# Minibinder substitutions at a bacterial heme NO-binding domain

The target, a bacterial heme NO-binding domain-containing protein: MKGIIFTEFLNFVSELYGEDTVDDMLEESALASGGAYTSVGSYPHEEFHSLCQALEHQTQTPVRRILHDFGIRLSVTFVQKYAAFFCRCSHYFDFIESIEDYIHKEVRKLYPDAELPSFKICERTTERLVVEYTSPRRLCALAEGLFEGTALYFDKKVLVQSETCRSEDKTVRFTIDLI

The starting minibinder, 71 residues long: QSPEAAIAAMSEEEVEILLGASLFYYLFAILDDDDDDDDGDGAAARARRIIDRLIELLQRKLEEYERRRRQ

Co-folded model of the target and the binder:
């Protein structure tokens, strides 16, 4: 898992719960990294789940709520750090749909023989987008928060729901409804 | 031309777009929460390594631009 997820999570916990809670969370988690993350580093994703479990214990906030709120917070970072990525589109559903085509195109320029997983647009109306991704099941609430938070950049309020389509395929269906 | 050289020649705007897209794609399409099987030769494992390396190169390049701006 990319270090930016960890560094932003520690910032999120500090902002919401304070530095004492960050220290208590890190102490309880007993991480091999010792909590010394860099944004460009890579770390086991189990360290992230251990942080979430420790934070749940420290705050009595369910991991699903922690992840959802973190997804919204992470979207703010993405808009601030990668503004040009968001400015490419004027409509939120166009933005979401464009990601796969853009990534496959740019990766093939750099790695001509690359084979990337595709996602599927299952439904699009003026008020609903349904997409299927290969997404980690334990991180669905994070993904929901990220969809909700990025929609705010496009002046959209959304209800996001996720469901597991097939257990073997690790496919998650996200339904995004404008409200 | 190597991916490293191609990225080194990218503008800050190009780096921001591709990095944002790569991180978004990483979180939804490529990240696996069971990494015990990630050391294989499968198409999914190769795709993860490509995206991981791409994000790393782009992050370092963007930091280079940010560092120059602060000086």
């Amino acid at each position: 898992m990319k270090g930016i997820i960890f560094t932003e999570f520690l910032n999120f916990v500090s902002e919401l719960y304070g530095e004492d809670t960050v220290d208590d969370m890190l102490e309880e988690s007993a991480l091999a990294s010792g909590g010394a993350y860099t944004s460009v580093g890579s770390y086991p994703h189990e360290e992230f789940h251990s942080l979430c479990q420790a934070l749940e214990h420290q705050t009595q906030t369910p991991v699903r709520r922690i992840l959802h709120d973190f997804g919204i917070r992470l979207s703010v970072t993405f808009v601030q750090k990668y503004a040009a990525f968001f400015c490419r589109c004027s409509h939120y559903f166009d933005f979401i749909e464009s990601i796969e085509d853009y990534i496959h195109k740019e990766v093939r320029k750099l790695y001509p023989d690359a084979e990337l997983p595709s996602f599927k647009i299952c439904e699009r109306t003026t008020e609903r987008l349904v997409v299927e991704y290969t997404s980690p099941r334990r991180l669905c609430a994070l993904a929901e928060g990220l969809f909700e938070g990025t929609a705010l950049y496009f002046d959209k309020k959304v209800l996001v729901q996720s469901e597991t389509c097939r257990s073997e395929d690790k496919t998650v269906r996200f339904t995004i409804d404008l409200i | 031309q190597s991916p490293e050289a191609a990225i080194a020649a990218m503008s800050e705007e190009e780096v921001e777009i591709l990095l944002g897209a790569s991180l978004f794609y990483y979180l939804f399409a490529i990240l696996d929460d069971d990494d015990d099987d990630d050391d294989g030769d499968g198409a999914a494992a190769r795709a993860r390594r490509i995206i991981d390396r791409l994000i790393e190169l782009l992050q370092r390049k963007l930091e280079e631009y940010e560092r120059r701006r602060r000086q």

The site centres on a hydrophobic pocket lined by target residues I5, F78, F85, I96, I99, I103, L146 and F147. Around it lie the target's Y82 and Y102 and its basic K2, R138 and K170. In the starting design, binder helix 2 fills the pocket, an aspartate-rich stretch follows it, and helices 1 and 4 meet the surrounding surface.

All structures and binding effects described here are computed predictions, and none has been measured. Each mutant is built on the running best and compared with it, beginning with the starting design.

## Helix 2 and the hydrophobic pocket

With L18N, L27G and D34E, predicted binding is weaker. Binder L27 rests against target I5 and F78, contacts that glycine cannot supply. N18 hydrogen-bonds to target Y102 but leaves E106, while E34 gains a salt bridge to target R138. Lost hydrophobic packing is a plausible cause, though the three effects cannot be separated.

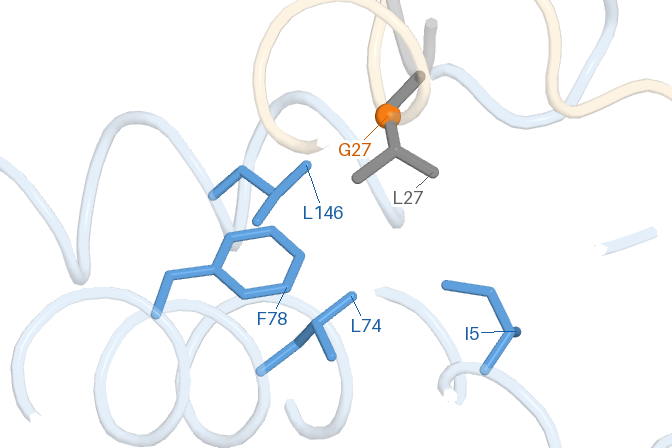
L27G beside target I5, L74, F78 and L146, with the old side chain gray, the new one orange and target residues blue. The close-ups each come from a single predicted structure, whose polar contacts are dashed; the description keeps to bonds found in a majority of the models.

The mutant I17Q, I51L, R53K is predicted to be tolerated, and the starting design stays the running best. Q17 keeps isoleucine's contacts with target A84, F85, R88 and Y102, which suggests that this spot accepts a polar side chain. L51 sits more loosely against target L116, and either basic residue at binder position 53 only grazes target Y111.

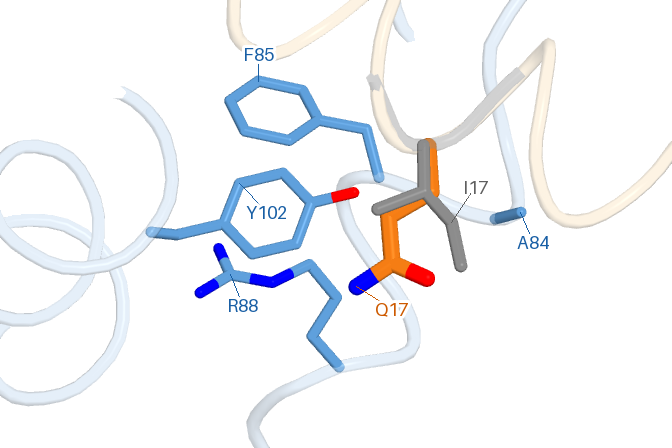
I17Q among target A84, F85, R88 and Y102.

E13D with R53S leaves predicted affinity about level and is not kept. The shorter D13 settles against target A84, and S53 remains as marginal to target Y111 as arginine is. Both positions appear peripheral.

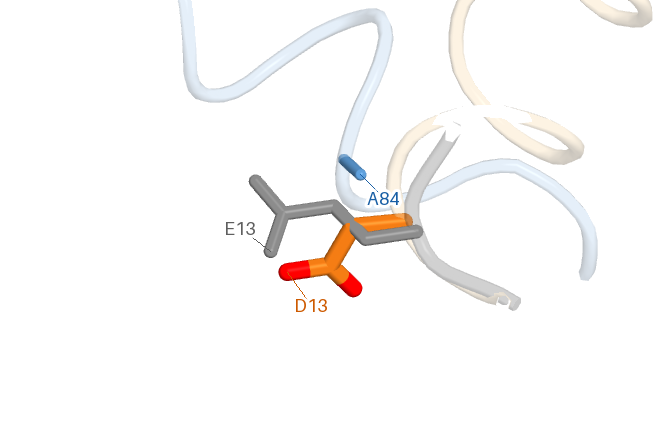
E13D next to target A84.

F24M with E56D is predicted to boost binding. M24 keeps phenylalanine's contacts with target F78, F85, I99, L146 and T150, giving up F95 and I96. Where E56 only brushes target K2, D56 forms a salt bridge with it, touches target V40 and hydrogen-bonds to the backbone of G41. A flexible methionine may fit the pocket more easily, or the new polar contacts may help. Both substitutions enter the running best.

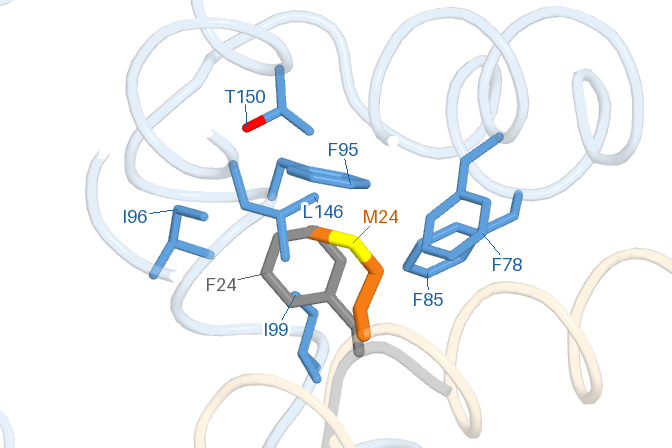
F24M surrounded by target F78, F85, F95, I96, I99, L146 and T150.

## The acidic stretch and the pocket's edges

Predicted binding hardly moves with E14R and D34I, so neither is retained. R14 makes a salt bridge to target E106, whereas E14 has little contact. Binder position 34 trades a salt bridge with target K170 for packing against H45, E46 and H49. These exchanges may offset one another.

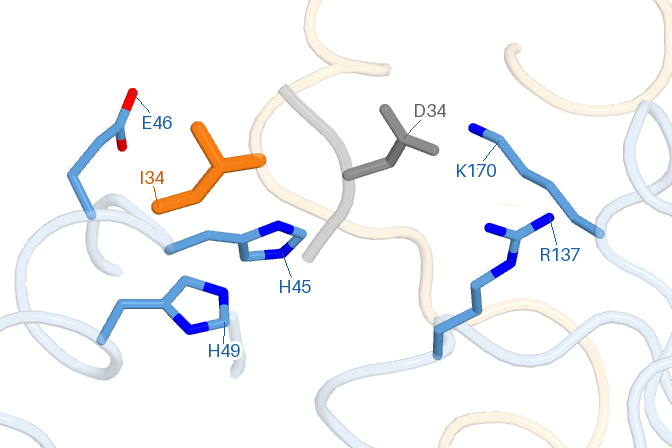
D34I with target H45, E46, H49, R137 and K170.

Y25F and L31M bring neither a predicted gain nor a loss, and are set aside. Without the hydroxyl, binder residue 25 cannot hydrogen-bond to the backbone of target P117, but its ring stays against I99, I103 and L116 and also meets P117 and F119. M31 keeps leucine's contacts with target M1 and L139 and adds I5. In this background, the ring seems to matter more than its hydroxyl.

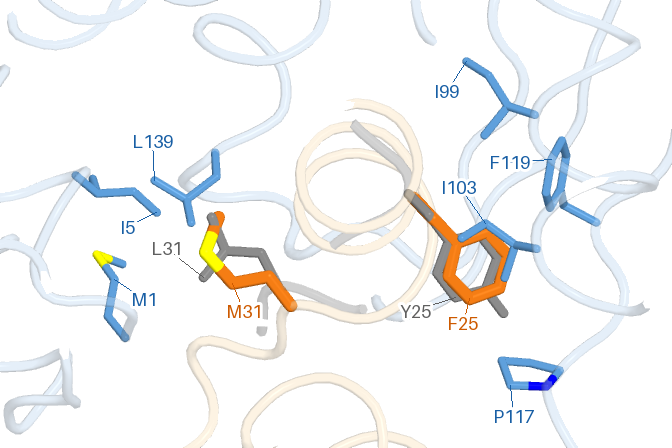
Y25F and L31M with target M1, I5, I99, I103, P117, F119 and L139.

D36G with D56L is predicted to be tolerated, leaving the running best unchanged. G36 gives up a salt bridge to target K170, and L56 loses both the bridge to target K2 and the hydrogen bond to G41. These polar contacts thus look dispensable, which hints, without proving, that M24 matters more in the F24M, E56D pair.

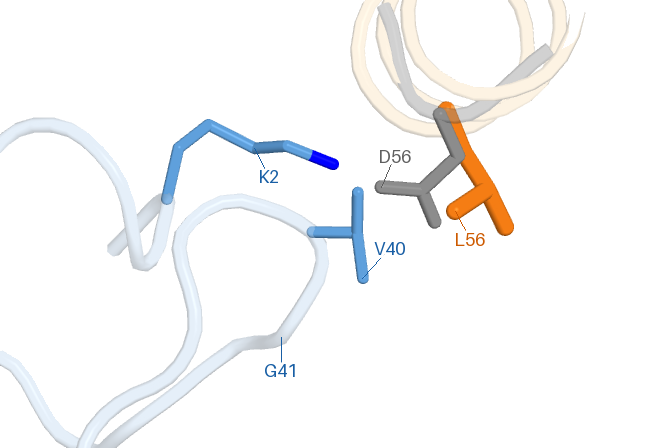
D56L near target K2, V40 and G41.

For D32G, D33E and A44H, predicted affinity holds steady, and the mutant is not adopted. G32 drops aspartate's salt bridge to target K170. E33 stays beside target R138 while exchanging L139 for P136, and H44 just reaches target P117 and T134, where alanine has no stable contact. Again, a single bridge to target K170 seems to count for little.

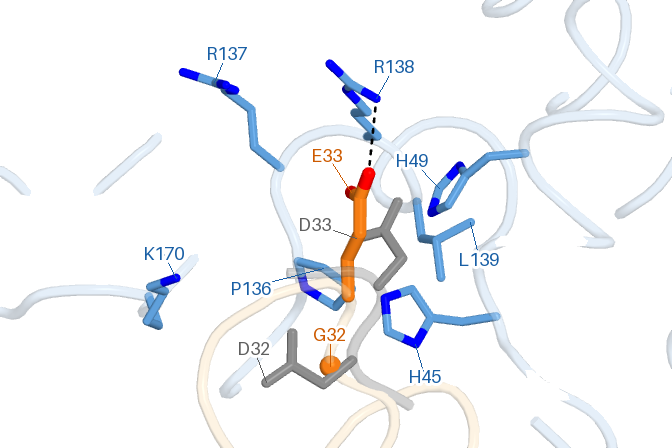
D33E and D32G with target H45, H49, P136, R137, R138, L139 and K170.

L31G with D52N makes no clear difference to predicted binding and is not carried forward. Glycine loses leucine's contacts with target M1 and L139, although binder D32 now engages target M1 and may compensate. N52 gives up the salt bridge to target K2 but retains the backbone hydrogen bond, which needs no charge.

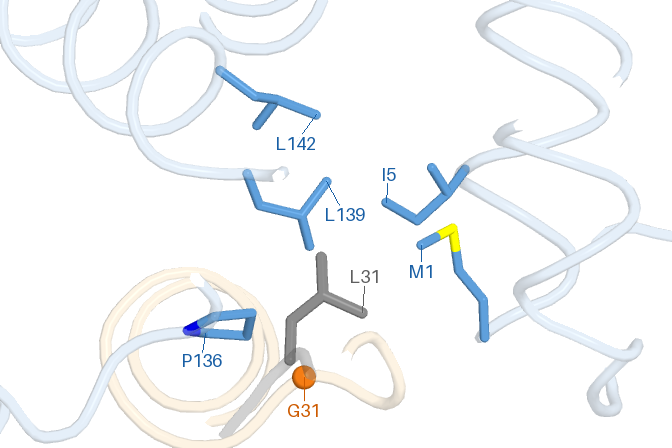
L31G with target M1, I5, P136, L139 and L142.

## The pocket walls and helix 4

M24L, D35E and D36P together are predicted to be tolerated; the running best stands. L24 still meets target F78, F85 and I99, adding F95 and leaving L146 and T150, so another aliphatic residue appears to serve here. Binder position 35 has little contact before or after, and P36 forfeits the salt bridge to target K170.

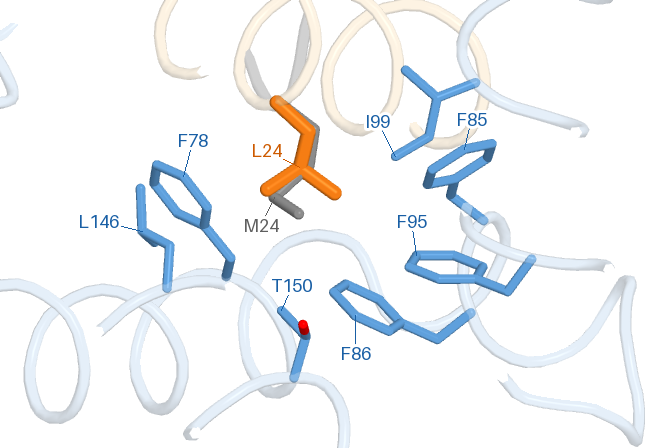
M24L among target F78, F85, F86, F95, I99, L146 and T150.

With D52S and L54K, predicted binding is much the same, and the pair is not kept. Serine replaces the salt bridge to target K2 with a hydrogen bond and preserves the bond to target S42, so a small neutral residue seems sufficient. Binder position 54 only skims the surface near target V107 with either side chain.

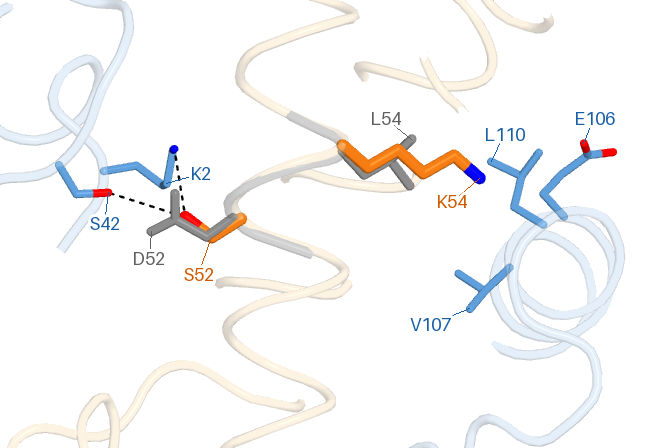
D52S and L54K with target K2, S42, E106, V107 and L110.

The mutant S22F, L23D, L62I is predicted to be damaging and is dropped. Binder L23 lies against target I4, F78 and Y82. Aspartate hydrogen-bonds to Y82, but loses I4 and puts a charge among aromatic rings, where shedding water is probably costly. F22 adds bulk against target I103 and V107, and I62 loses leucine's contact with target Y82. Any of the three may contribute.

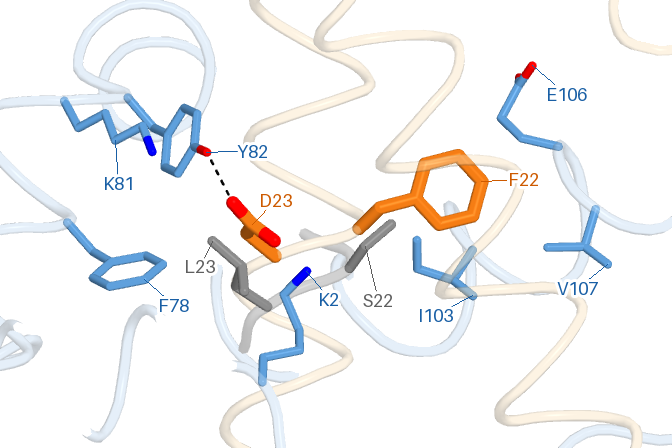
L23D and S22F with target K2, F78, K81, Y82, I103, E106 and V107.

## Helix 2 and the loop beside the target strand

With A21G, D32G and D52S, predicted affinity rises, and this mutant becomes the running best. The methyl of binder A21 presses against target F85, Y102 and I103, which glycine only brushes. New hydrogen bonds join the binder's L18 backbone to target Y102 and binder Y25 to target H104. G32 and S52 give up salt bridges to target K170 and K2, respectively.

Removing the methyl may let helix 2 seat differently. D32G and D52S each appear in an earlier neutral mutant, which points toward A21G, but no mutant tests it alone.

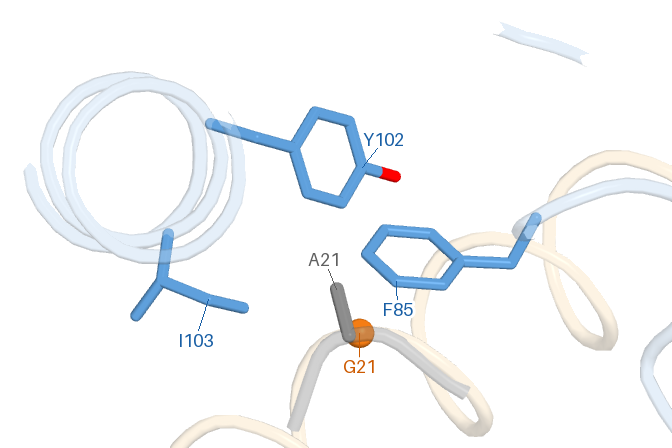
A21G facing target F85, Y102 and I103.

A29Y, L31A and A44H give a predicted loss and are discarded. In the running best, binder A29 and L31 both form backbone hydrogen bonds with target T134. Both bonds disappear: Y29 retains only target Y133, and A31 loses leucine's packing against target P136 and L139. Since A44H and even glycine at position 31 are tolerated in earlier mutants, the bulky tyrosine is the likeliest cause, although the background has since changed.

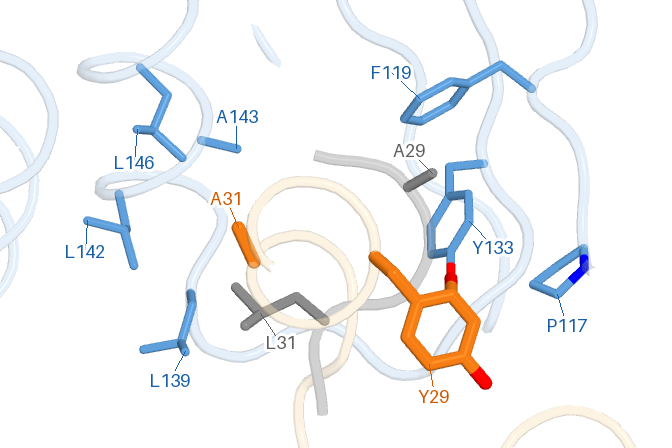
A29Y and L31A with target P117, F119, Y133, L139, L142, A143 and L146.

## The outer rim and the flank of helix 2

A6V with R46K has no appreciable effect on predicted binding and is not retained. Valine makes fuller contact with target L110 than alanine does, while lysine loses arginine's salt bridge to target E115. The two effects may be small or may cancel.

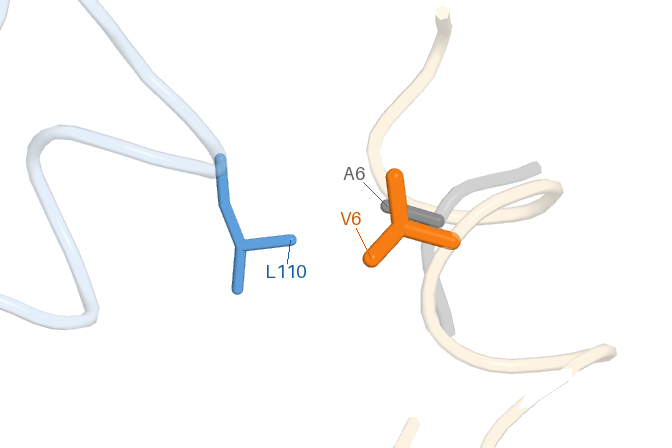
A6V beside target L110.

E13R and I17T are predicted to be tolerated, with no change to the running best. R13 reaches target A84, where glutamate has no lasting contact, and T17 keeps isoleucine's contacts with target A84, F85 and Y102. As with glutamine, position 17 seems able to hold its place with a polar residue.

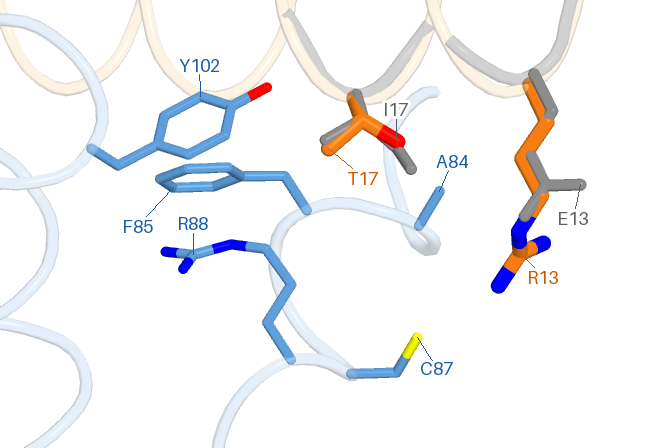
I17T and E13R with target A84, F85, C87, R88 and Y102.

G21A with A47F is predicted to diminish binding and is not kept. The restored methyl again meets target F85, Y102 and I103, and the hydrogen bonds from binder L18 to target Y102 and from binder Y25 to target H104 vanish. This reversal supports the idea that glycine helps seat the helix. However, F47 extends beyond alanine's contact with target P117 to V107 and L116, and its bulk could share responsibility.

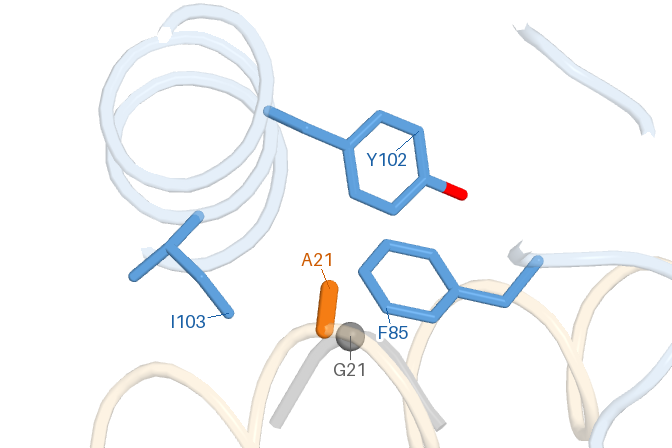
G21A facing target F85, Y102 and I103.

## The whole interface

The best design overall carries A21G, F24M, D32G, D52S and E56D, and its predicted binding is stronger than that of the starting design, with a confidently modelled interface.

Its sequence: QSPEAAIAAMSEEEVEILLGGSLMYYLFAILGDDDDDDDGDGAAARARRIISRLIDLLQRKLEEYERRRRQ

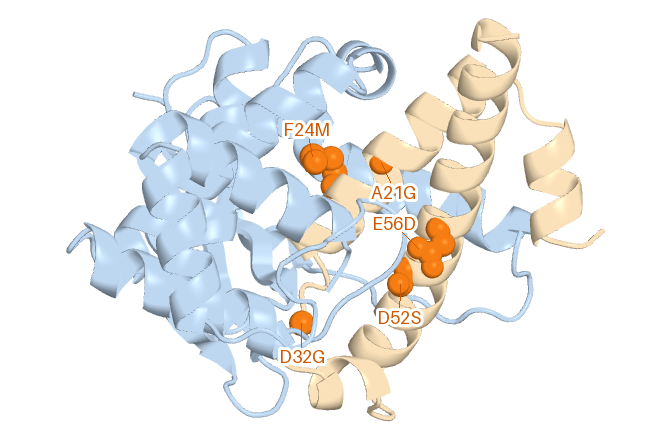
The final complex, with the target pale blue, the binder pale orange and side chains that differ from the start as orange spheres.

The predictions favor a binder that fills the pocket with the hydrophobic residues of helix 2. Binder L23 and L27 cover target F78, and F28, never varied here, reaches target I96, L146 and F147. Position 24 suits methionine or leucine, position 25 an aromatic ring, and position 21 apparently glycine. A small A29 goes with backbone pairing to target T134.

On helix 4, binder position 52 keeps its backbone hydrogen bond to target K2 as aspartate, asparagine or serine. Individual salt bridges around the rim appear optional, and binder positions 13, 17 and 53 accept varied side chains. The changes to avoid, each seen only alongside others, are stripping the hydrophobic side chains at 18 and 27, placing a charge at 23, and adding bulk at 21, 22, 29 or 47.